# Editing an antibody Fv against an AMP-dependent ligase C-terminal domain-containing protein

Target sequence: MMGPGMACECLEGGHGMHIFEDHFIVETVDPEPGQALPEGEEGELVFTSLTREAFPLIRYRSGDISRLIPEACRCGRTHIRMERVLKRSDDMLTIRGINIFPVQVEAILKEIEGVEPDYQLIIDKVGALDAVELQVEVGDKFFSESGGVKELQTIEKRIVKDMKDYLSISPHVKLVAPQTLKDKRKKVIDKRTI

Starting Fv: VH: QVQLQQSGPGLVKPSQTLSLTCTVAGGSVLIEGYRRSWIRQPAGKGLEWIGRINHDLSTRYNPSLKSRVTISVDTSKNQFSLRLSSVTAEDTAVYYCARIRLLRSIPSIYIDVWGKGTTVTVSS VL: AIRMTQSPSSLSASVGDRVTITCQASQDIVLFLNWYQQKPGKAPKLLIYVASLLHTGVPSRFSGSGFGTDFTFTISSLQPEDIATYYCQQDLPFLLTFGQGTKLEIK

Here is the predicted structure of the unmutated complex.
């Protein structure tokens, strides 16, 4: 859920979330070419705000794929519903509206030569925005060699690119020497709640 | 609805370059949130991913093929292409072009549109 | 690289039977698994993504479940048109990896 709430589940925790239609128009659209789809068809959720208290959203593309459920809910509410895209998981992180799992970061790093599997993802707020730092251990040879700066920059750019390509997140990457990370078992440090 | 229209020769001689083209109909070949990909299937065998090209033209290839593969885009024709160099009989397969969809809310990818396939035989 | 192992490699079943196919990943892939159907002589088509979500137009007799390394694909009541080879496919890491396939035949 984003901001003042666009939808909620009923008390039974059933399938689907009830959309607050007095505040929003909701559509599902074909992501390519962006045309609206019939109800019940899977598509990208697009929201238009109806209230003057919210910043105007005109067909704002959420980036989520779902479908609308027009049938009456067994809880008795008649608001249109949307399918819940994913169940939350204890490991799931939400960063700028993107849900990621630490295992995805690990998988990206495993494919990059010169990178050790040891990393920490540090998440903070700078104003209203999530700030993401990824600290990654690299081999000692990059820190002991004269001229290793170009190789480190290449690794850093590769990590940023792969994080953007796979996760749609562009972290600030900090390459560190082996054994620099204090708690290797804690892959995520979320400062937004501290 | 987006459709993928494959073209290219069905017979290629050993040591030559296999070249296949896929035309995107009903959408743009380069659009954020989608990637273009090639997959192949030897007769009676499973699916093997070859590689993909992003909307920013960056590429990723299956390591087993990387030295021989190029995927490229021609925006003026709304097409993307596969080139596989130095082919042998082991490259005989049905070749599929495909669209990869990237979910934004949880970065997950899946192939939601497939071409009909091109049977390619590598033979003298 | 992550290996995907499907079981069984082939199976035969009668119309109306419940069919179950499993897919095992060599490492934790959370829920990043897709299922495809390939009818004879045709291109594959997507059935299920993100382990359990049905793609548009897929009949409700198809379902998927699983988390981590072990995933299950089920046809609740087999129909004649379900003759196909079924593939699981992981999208973690960045490389796409398919299972070897499960050939489904009608008795």
């Amino acid at each position: 859920m984003m901001g003042p709430g666009m939808a909620c589940e009923c008390l039974e925790g059933g399938h689907g979330m009830h959309i607050f239609e007095d505040h929003f128009i909701v559509e599902t659209v074909d992501p390519e070419p962006g045309q609206a789809l019939p109800e019940g068809e899977e598509g990208e959720l697009v929201f238009t705000s109806l209230t003057r208290e919210a910043f105007p959203l005109i067909r704002y593309r959420s980036g989520d794929i779902s479908r609308l459920i027009p049938e009456a809910c067994r809880c008795g509410r008649t608001h249109i519903r949307m399918e819940r895209v994913l169940k939350r998981s204890d490991d799931m992180l939400t960063i700028r509206g993107i849900n990621i799992f630490p295992v995805q970061v690990e998988a990206i790093l495993k494919e990059i030569e010169g990178v050790e599997p040891d990393y920490q993802l540090i998440i903070d707020k700078v104003g209203a925005l999530d700030a993401v730092e990824l600290q990654v251990e690299v081999g000692d040879k990059f820190f002991s060699e004269s001229g290793g700066v170009k190789e480190l920059q290449t690794i850093e750019k590769r990590i940023v690119k792969d994080m953007k390509d796979y996760l749609s997140i562009s972290p600030h990457v900090k390459l560190v020497a082996p054994q620099t990370l204090k708690d290797k078992r804690k892959k995520v440090i979320d400062k937004r709640t501290i | 609805q987006v459709q993928l229209q494959q073209s290219g020769p069905g017979l290629v001689k050993p040591s030559q370059t296999l070249s296949l083209t896929c035309t995107v109909a009903g959408g743009s070949v380069l659009i954020e949130g989608y990637r273009r990909s090639w997959i192949r299937q030897p007769a009676g065998k499973g699916l093997e991913w070859i590689g993909r090209i992003n909307h920013d033209l960056s590429t990723r290839y299956n390591p087993s093929l990387k030295s021989r593969v190029t995927i490229s885009v021609d925006t003026s024709k709304n097409q993307f292409s596969l080139r596989l160099s130095s082919v042998t009989a082991e490259d005989t397969a049905v070749y599929y072009c495909a669209r990869i969809r990237l979910l934004r809310s949880i970065p997950s990818i899946y192939i939601d549109v497939w071409g009909k396939g091109t049977t390619v035989t590598v033979s003298s | 690289a992550i290996r995907m192992t499907q079981s069984p490699s082939s199976l035969s079943a009668s119309v109306g039977d419940r069919v179950t196919i499993t897919c095992q990943a060599s490492q934790d892939i959370v829920l990043f698994l897709n299922w495809y159907q390939q009818k004879p002589g045709k291109a594959p088509k997507l059935l299920i993504y993100v382990a359990s979500l049905l793609h548009t137009g897929v009949p409700s007799r198809f379902s998927g479940s699983g988390f981590g390394t072990d995933f299950t694909f089920t046809i609740s009541s087999l129909q004649p048109e379900d003759i196909a080879t079924y593939y699981c496919q992981q999208d973690l890491p960045f490389l796409l990896t398919f299972g070897q396939g499960t050939k489904l035949e009608i008795k």

The site on this ligase-domain protein combines helical stretches (V103 to E111 and R158 to L167), a strand (I98 to I100) and loop residues such as E42, L86, F101 and S168. All structures and binding effects here are computed, with nothing measured.

Antibody residues are labelled heavy or light, and unlabelled ones belong to the target. Numbering is sequential along each chain, with no antibody scheme applied. Each variant is compared with the parent sequence, meaning the best design so far.

## Variant 1: light Q to Y at position 27 and P to R at 93

Light Q27 in CDR-L1 grazes K110, while light P93 in CDR-L3 rests against A107 and E111. The model suggests that the pair leaves affinity lower than before, so both edits are dropped.

Light Y27 meets V103 and hydrogen-bonds to E106. Light R93 forms a salt bridge with E111 but sits near K110. Repulsion there may offset the gains, though either edit could be responsible.

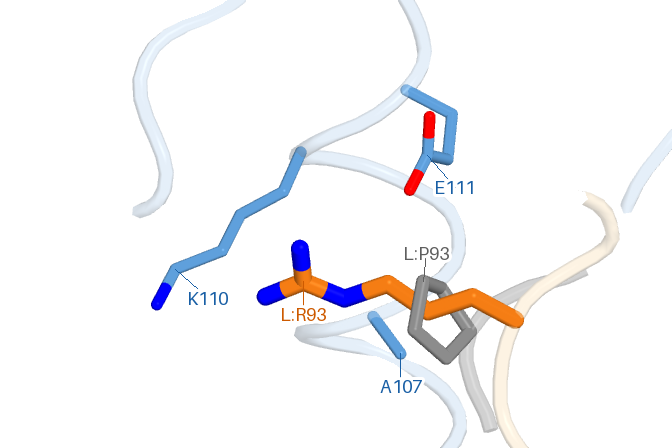
Light P to R at position 93, with the old side chain gray, the new one orange, and target A107, K110 and E111 blue. Only one of the repeated predictions is pictured each time, with dashes for its possible hydrogen bonds; the description keeps to bonds found in a majority of the models.

## Variant 2: heavy L to K at position 102

Heavy L102 in CDR-H3 only brushes D165. Introduced here, lysine gives an improved predicted affinity and joins the parent sequence.

Heavy K102 hydrogen-bonds to S168 and the D165 backbone while lying against Y166, and heavy R35 gains a salt bridge with D165. Lysine probably suits this helix end because it combines a hydrocarbon stem with a hydrogen-bond donor that leucine lacks.

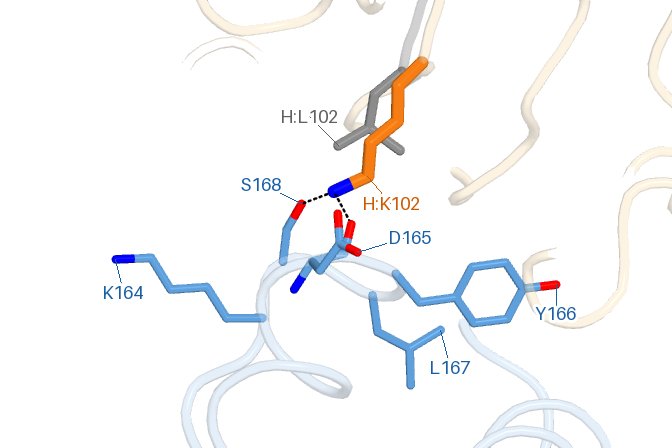
Heavy L to K at position 102, with target K164 through S168.

## Variant 3: light H to Y at position 55 and T to N at 56

In CDR-L2, light H55 hydrogen-bonds to E42, and light T56 touches E41 and bonds to the E42 backbone. After these edits, the Fv is predicted to hold on about as tightly as the parent sequence, which stays.

Light Y55 has no stable contact, and light N56 keeps only E41. These hydrogen bonds to E42 appear dispensable.

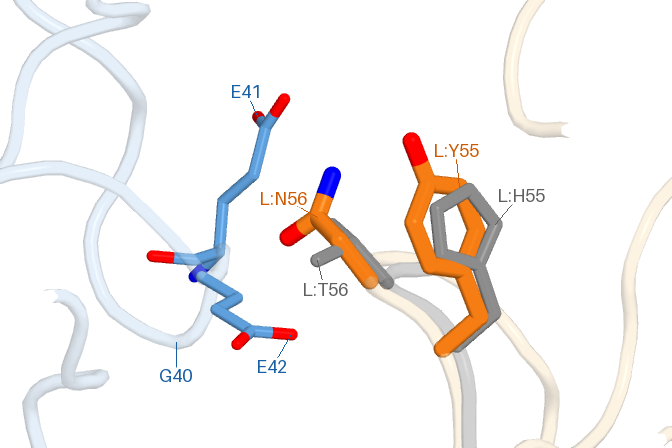
Light H to Y at position 55 and T to N at 56, with target G40, E41 and E42.

## Variant 4: heavy K to F at position 102, light P to A at 93

Heavy K102 engages D165, Y166 and S168, and light P93 contacts A107 and E111. If these edits go ahead, the parent sequence is expected to be the better binder, so it is retained.

Heavy F102 merely skims Y166 and S168, light A93 hardly reaches Y166, and heavy R35 loses its salt bridge. Losing lysine's hydrogen bonds is a plausible cause, although this variant cannot separate the edits.

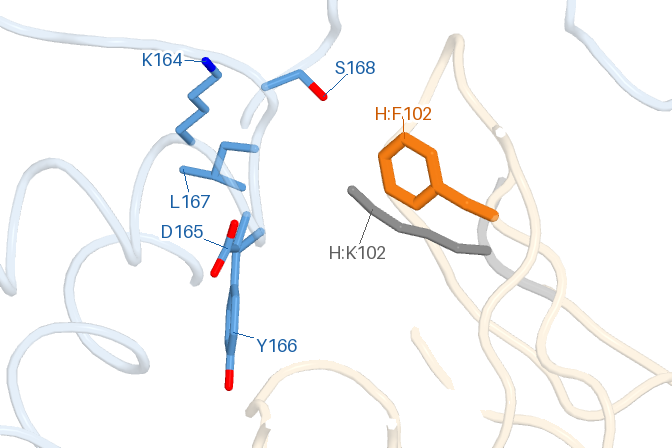
Heavy K to F at position 102, with target K164 through S168.

## Variant 5: heavy K to Y at position 102, light H to Y at 55

Heavy K102 bonds to S168 and the D165 backbone, and light H55 to E42. The change seems to hurt predicted binding badly and is discarded.

Heavy Y102 keeps only the S168 bond, and light Y55 loses E42. Since light Y55 is tolerated in variant 3, suspicion falls on heavy position 102, where a hydroxyl on a rigid ring seems a poor substitute for a flexible, charged amine.

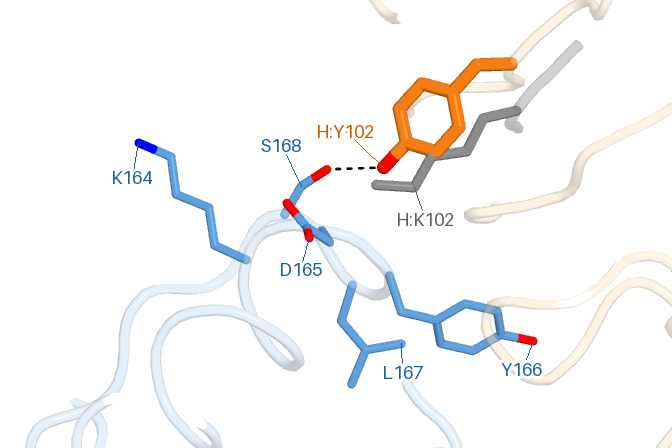
Heavy K to Y at position 102, with target K164 through S168.

## Variant 6: heavy P to A at position 107

Heavy P107 in CDR-H3 nestles against I98, I100 and L167, and its backbone bonds to Q104. Incorporating alanine is not expected to alter affinity appreciably, and proline stays.

Heavy A107 touches Y166 and L167 instead. A small nonpolar residue may be enough here.

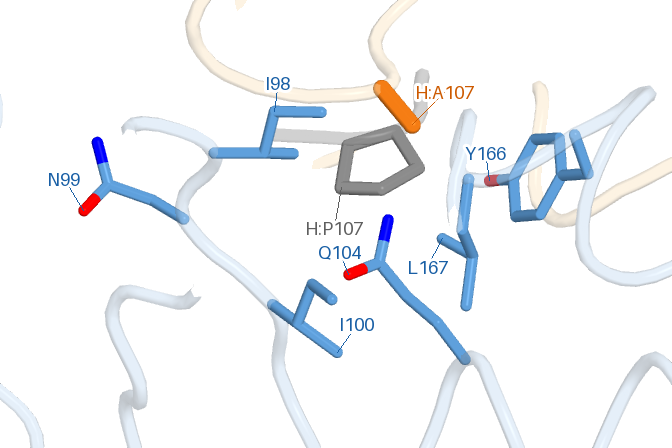
Heavy P to A at position 107, with target I98, I100, Q104, Y166 and L167.

## Variant 7: heavy R to H at position 60 and I to F at 106

Heavy R60 in CDR-H2 forms a salt bridge with D162 near the like-charged R158, and heavy I106 in CDR-H3 leans on L86. The model puts this variant's affinity lower than before, so it is set aside.

Heavy H60 only grazes D162 and D165, while heavy F106 reaches both L86 and F101. The shorter, mostly neutral histidine may cost more than the added ring provides, but the ring's bulk could also be at fault.

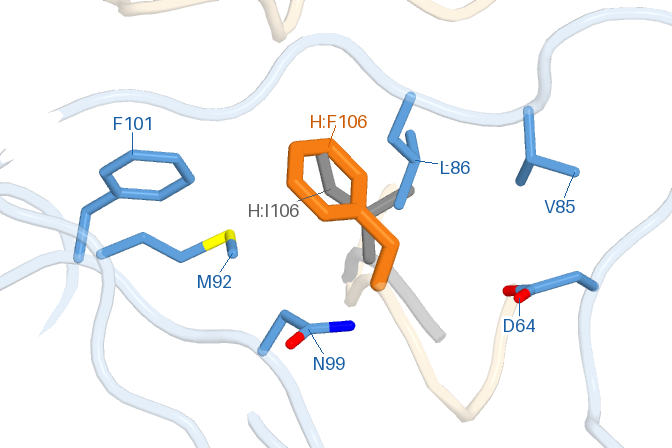
Heavy I to F at position 106, with target V85, L86, N99 and F101.

## Variant 8: light F to N at position 94

Light F94 in CDR-L3 lies against I108, D162, D165 and Y166. After this edit, the modelled Fv holds on far more loosely than the parent sequence, which keeps phenylalanine.

Light N94 hydrogen-bonds to D165 and still touches Y166, but loses I108 and D162. A small polar group apparently cannot replace hydrophobic bulk between these helices.

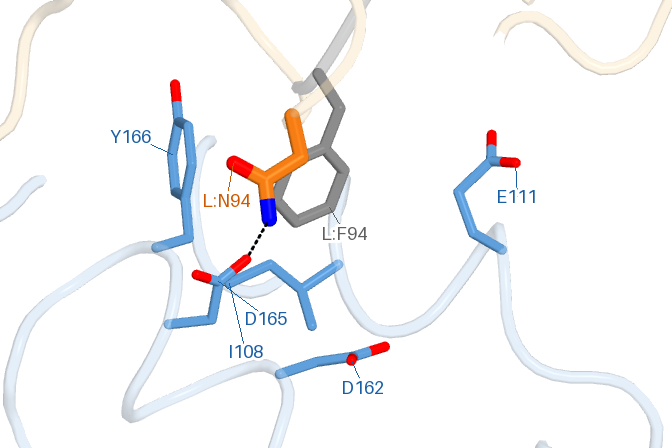
Light F to N at position 94, with target I108, E111, D162, D165 and Y166.

## Variant 9: heavy L to F at position 103, light Y to N at 49

Heavy L103 in CDR-H3 touches I65, and light Y49 in the framework rests on E42 and hydrogen-bonds to it. With both edits, the parent sequence is predicted to be matched as a binder, and neither is kept.

Heavy F103 adds V85, while light N49 lets go of E42. The effects may cancel, or both may be small.

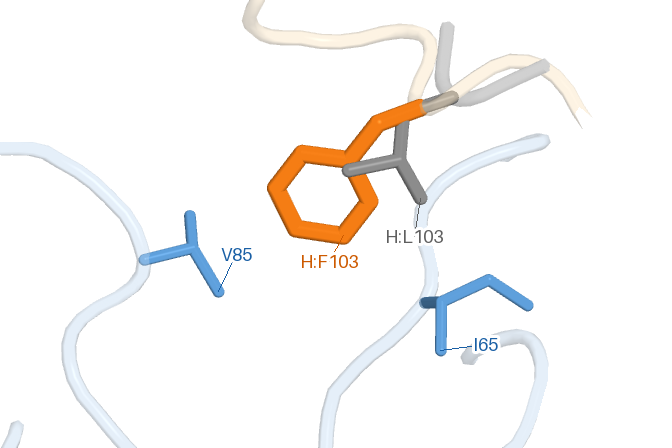
Heavy L to F at position 103, with target I65 and V85.

## Variant 10: heavy R to K at position 35

Heavy R35 in CDR-H1 grips D165 through a salt bridge and a bond to its backbone. The change seems to do little to computed binding, so arginine remains.

Heavy K35 keeps just the salt bridge, suggesting that positive charge may suffice.

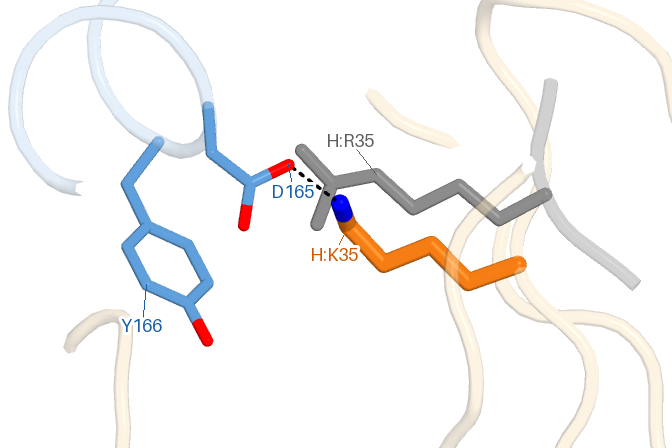
Heavy R to K at position 35, with target D165 and Y166.

## Variant 11: heavy R to K at position 99 and R to Q at 101

In CDR-H3, heavy R99 pairs with target E32, and heavy R101 contacts P31 and I65. Incorporating both edits leaves predicted affinity essentially unaltered, and they are not carried forward.

Neither new residue holds a steady contact. The pose shifts, and other heavy-chain contacts with P31 and E32 vanish, so that patch probably contributes little.

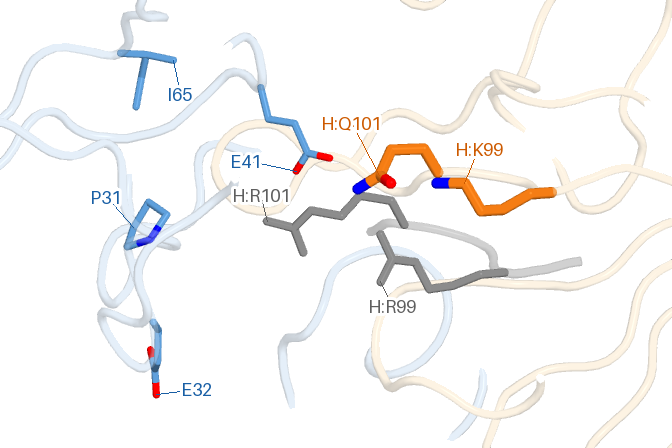
Heavy R to K at position 99 and R to Q at 101, with target P31, E32, E41 and I65.

## Variant 12: heavy Y to F at position 34, light L to T at 92

Heavy Y34 in CDR-H1 covers target P31 and E32, while light L92 in CDR-L3 meets Q104, A107 and Y166. The model suggests that affinity stays about where it was, so the parent sequence stands.

Heavy F34 keeps P31, and light T92 hydrogen-bonds to Y166. New polar contacts may balance what heavy P107 loses at I98, I100 and Q104.

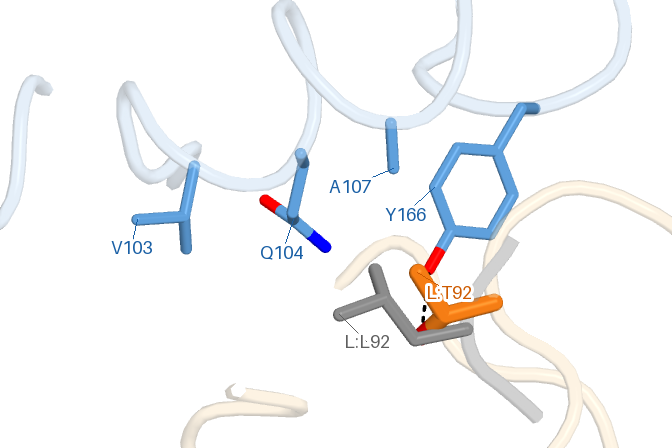
Light L to T at position 92, with target V103, Q104, A107 and Y166.

## Variant 13: heavy R to L at position 101

Heavy R101 lies along P31 and I65. Introducing leucine conserves computed affinity, and the edit is not adopted.

Heavy L101 retains I65. As in variant 11, the charge here looks unnecessary.

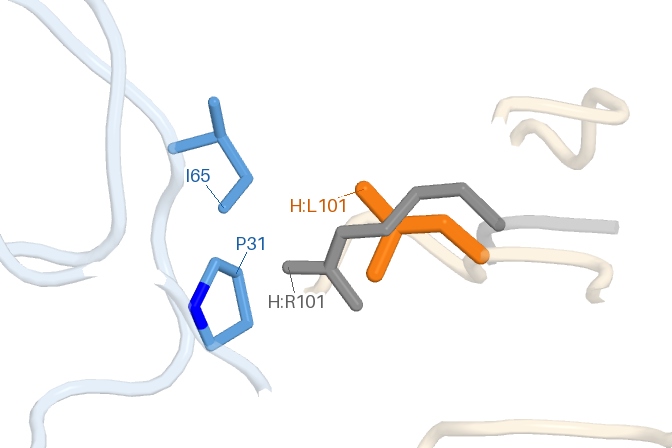
Heavy R to L at position 101, with target P31 and I65.

## Variant 14: light V to A at position 30 and P to A at 93

Light V30 in CDR-L1 touches F101 and V103, and light P93 touches A107 and E111. After these edits, the Fv is predicted to hold on more tightly, and it becomes the parent sequence.

Light A30 keeps F101, while light A93 has no lasting contact. Light F94 gains E111, and heavy R60 trades its D162 salt bridge for a hydrogen bond to Y166. Smaller side chains may let the loops settle differently, but the contacts do not clearly explain the gain. Neither edit earns credit alone, and light A93 also appears in the weaker-ranked variant 4.

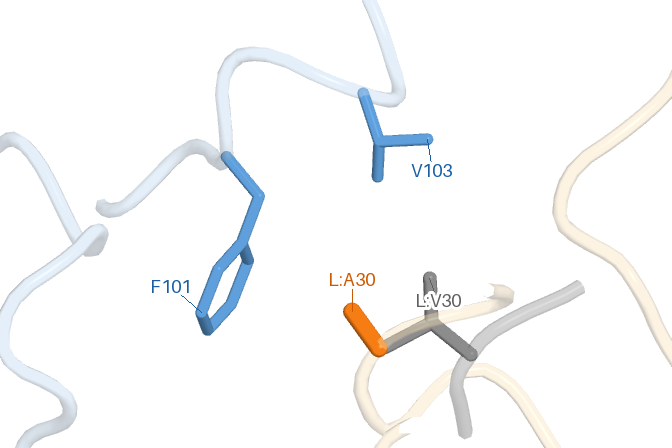
Light V to A at position 30, with target F101 and V103.

## Variant 15: light F to I at position 94

Light F94 now rests against E111. If isoleucine goes in, the parent sequence is expected only to be matched, so phenylalanine stays.

Light I94 contacts E111 and Y166. Read alongside variant 8, this suggests that hydrophobic bulk matters more than aromaticity.

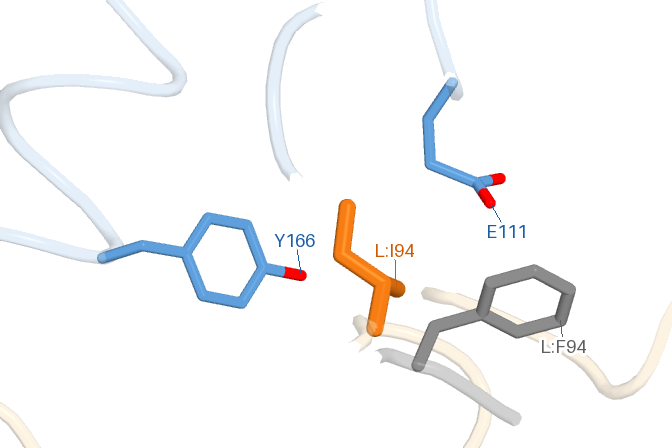
Light F to I at position 94, with target E111 and Y166.

## Variant 16: light S to D at position 52

Light S52 in CDR-L2 makes no persistent target contact. The change seems to do nothing for predicted binding and is left out.

Light D52 also stays clear of the target, which probably explains the tolerance despite contact changes elsewhere.

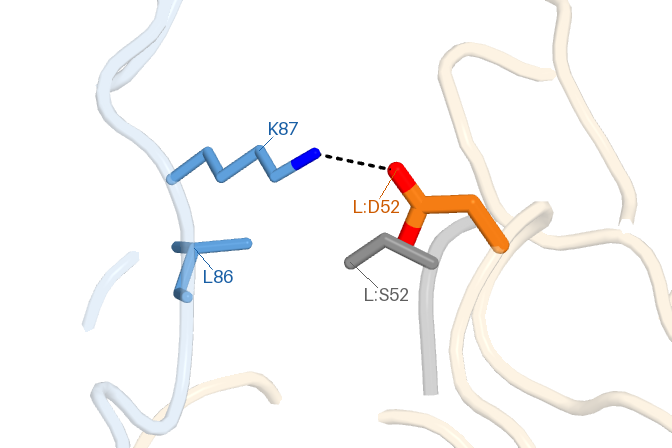
Light S to D at position 52, with target L86 and K87.

## The resulting Fv and what the target wants

The best design is variant 14, carrying heavy L to K at position 102, light V to A at 30 and light P to A at 93. It is predicted to bind far better than the starting Fv, with a confidently modelled interface.

Final Fv: VH: QVQLQQSGPGLVKPSQTLSLTCTVAGGSVLIEGYRRSWIRQPAGKGLEWIGRINHDLSTRYNPSLKSRVTISVDTSKNQFSLRLSSVTAEDTAVYYCARIRKLRSIPSIYIDVWGKGTTVTVSS VL: AIRMTQSPSSLSASVGDRVTITCQASQDIALFLNWYQQKPGKAPKLLIYVASLLHTGVPSRFSGSGFGTDFTFTISSLQPEDIATYYCQQDLAFLLTFGQGTKLEIK

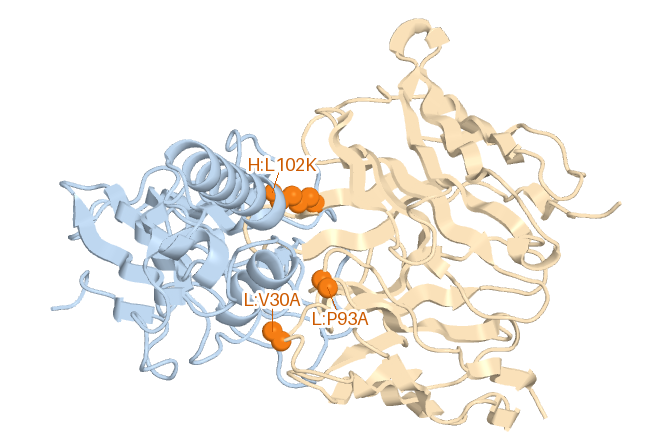
The whole final complex, with the target pale blue, the Fv pale orange and side chains that differ from the start as orange spheres.

The predictions favor positively charged hydrogen-bond donors around D165 to S168. Lysine at heavy 102 is the clearest case, supported by arginine or lysine at heavy 35, with heavy R52 and R60 also engaging this stretch. Light 94 should be a sizeable hydrophobe, either phenylalanine or isoleucine, and alanines at light 30 and 93 are favored as a pair.

In the final model, heavy S105 makes backbone bonds to N99, while heavy I106 and P107 and light F32 and L92 supply nonpolar contact around L86 and I98 to A107. Contacts with P31, E32 and E42 look more negotiable.

The predictions argue against a small polar residue at light 94 and leucine at heavy 102. Paired edits also cast doubt on aromatics at heavy 102, light Y27 with light R93, and heavy H60 with heavy F106.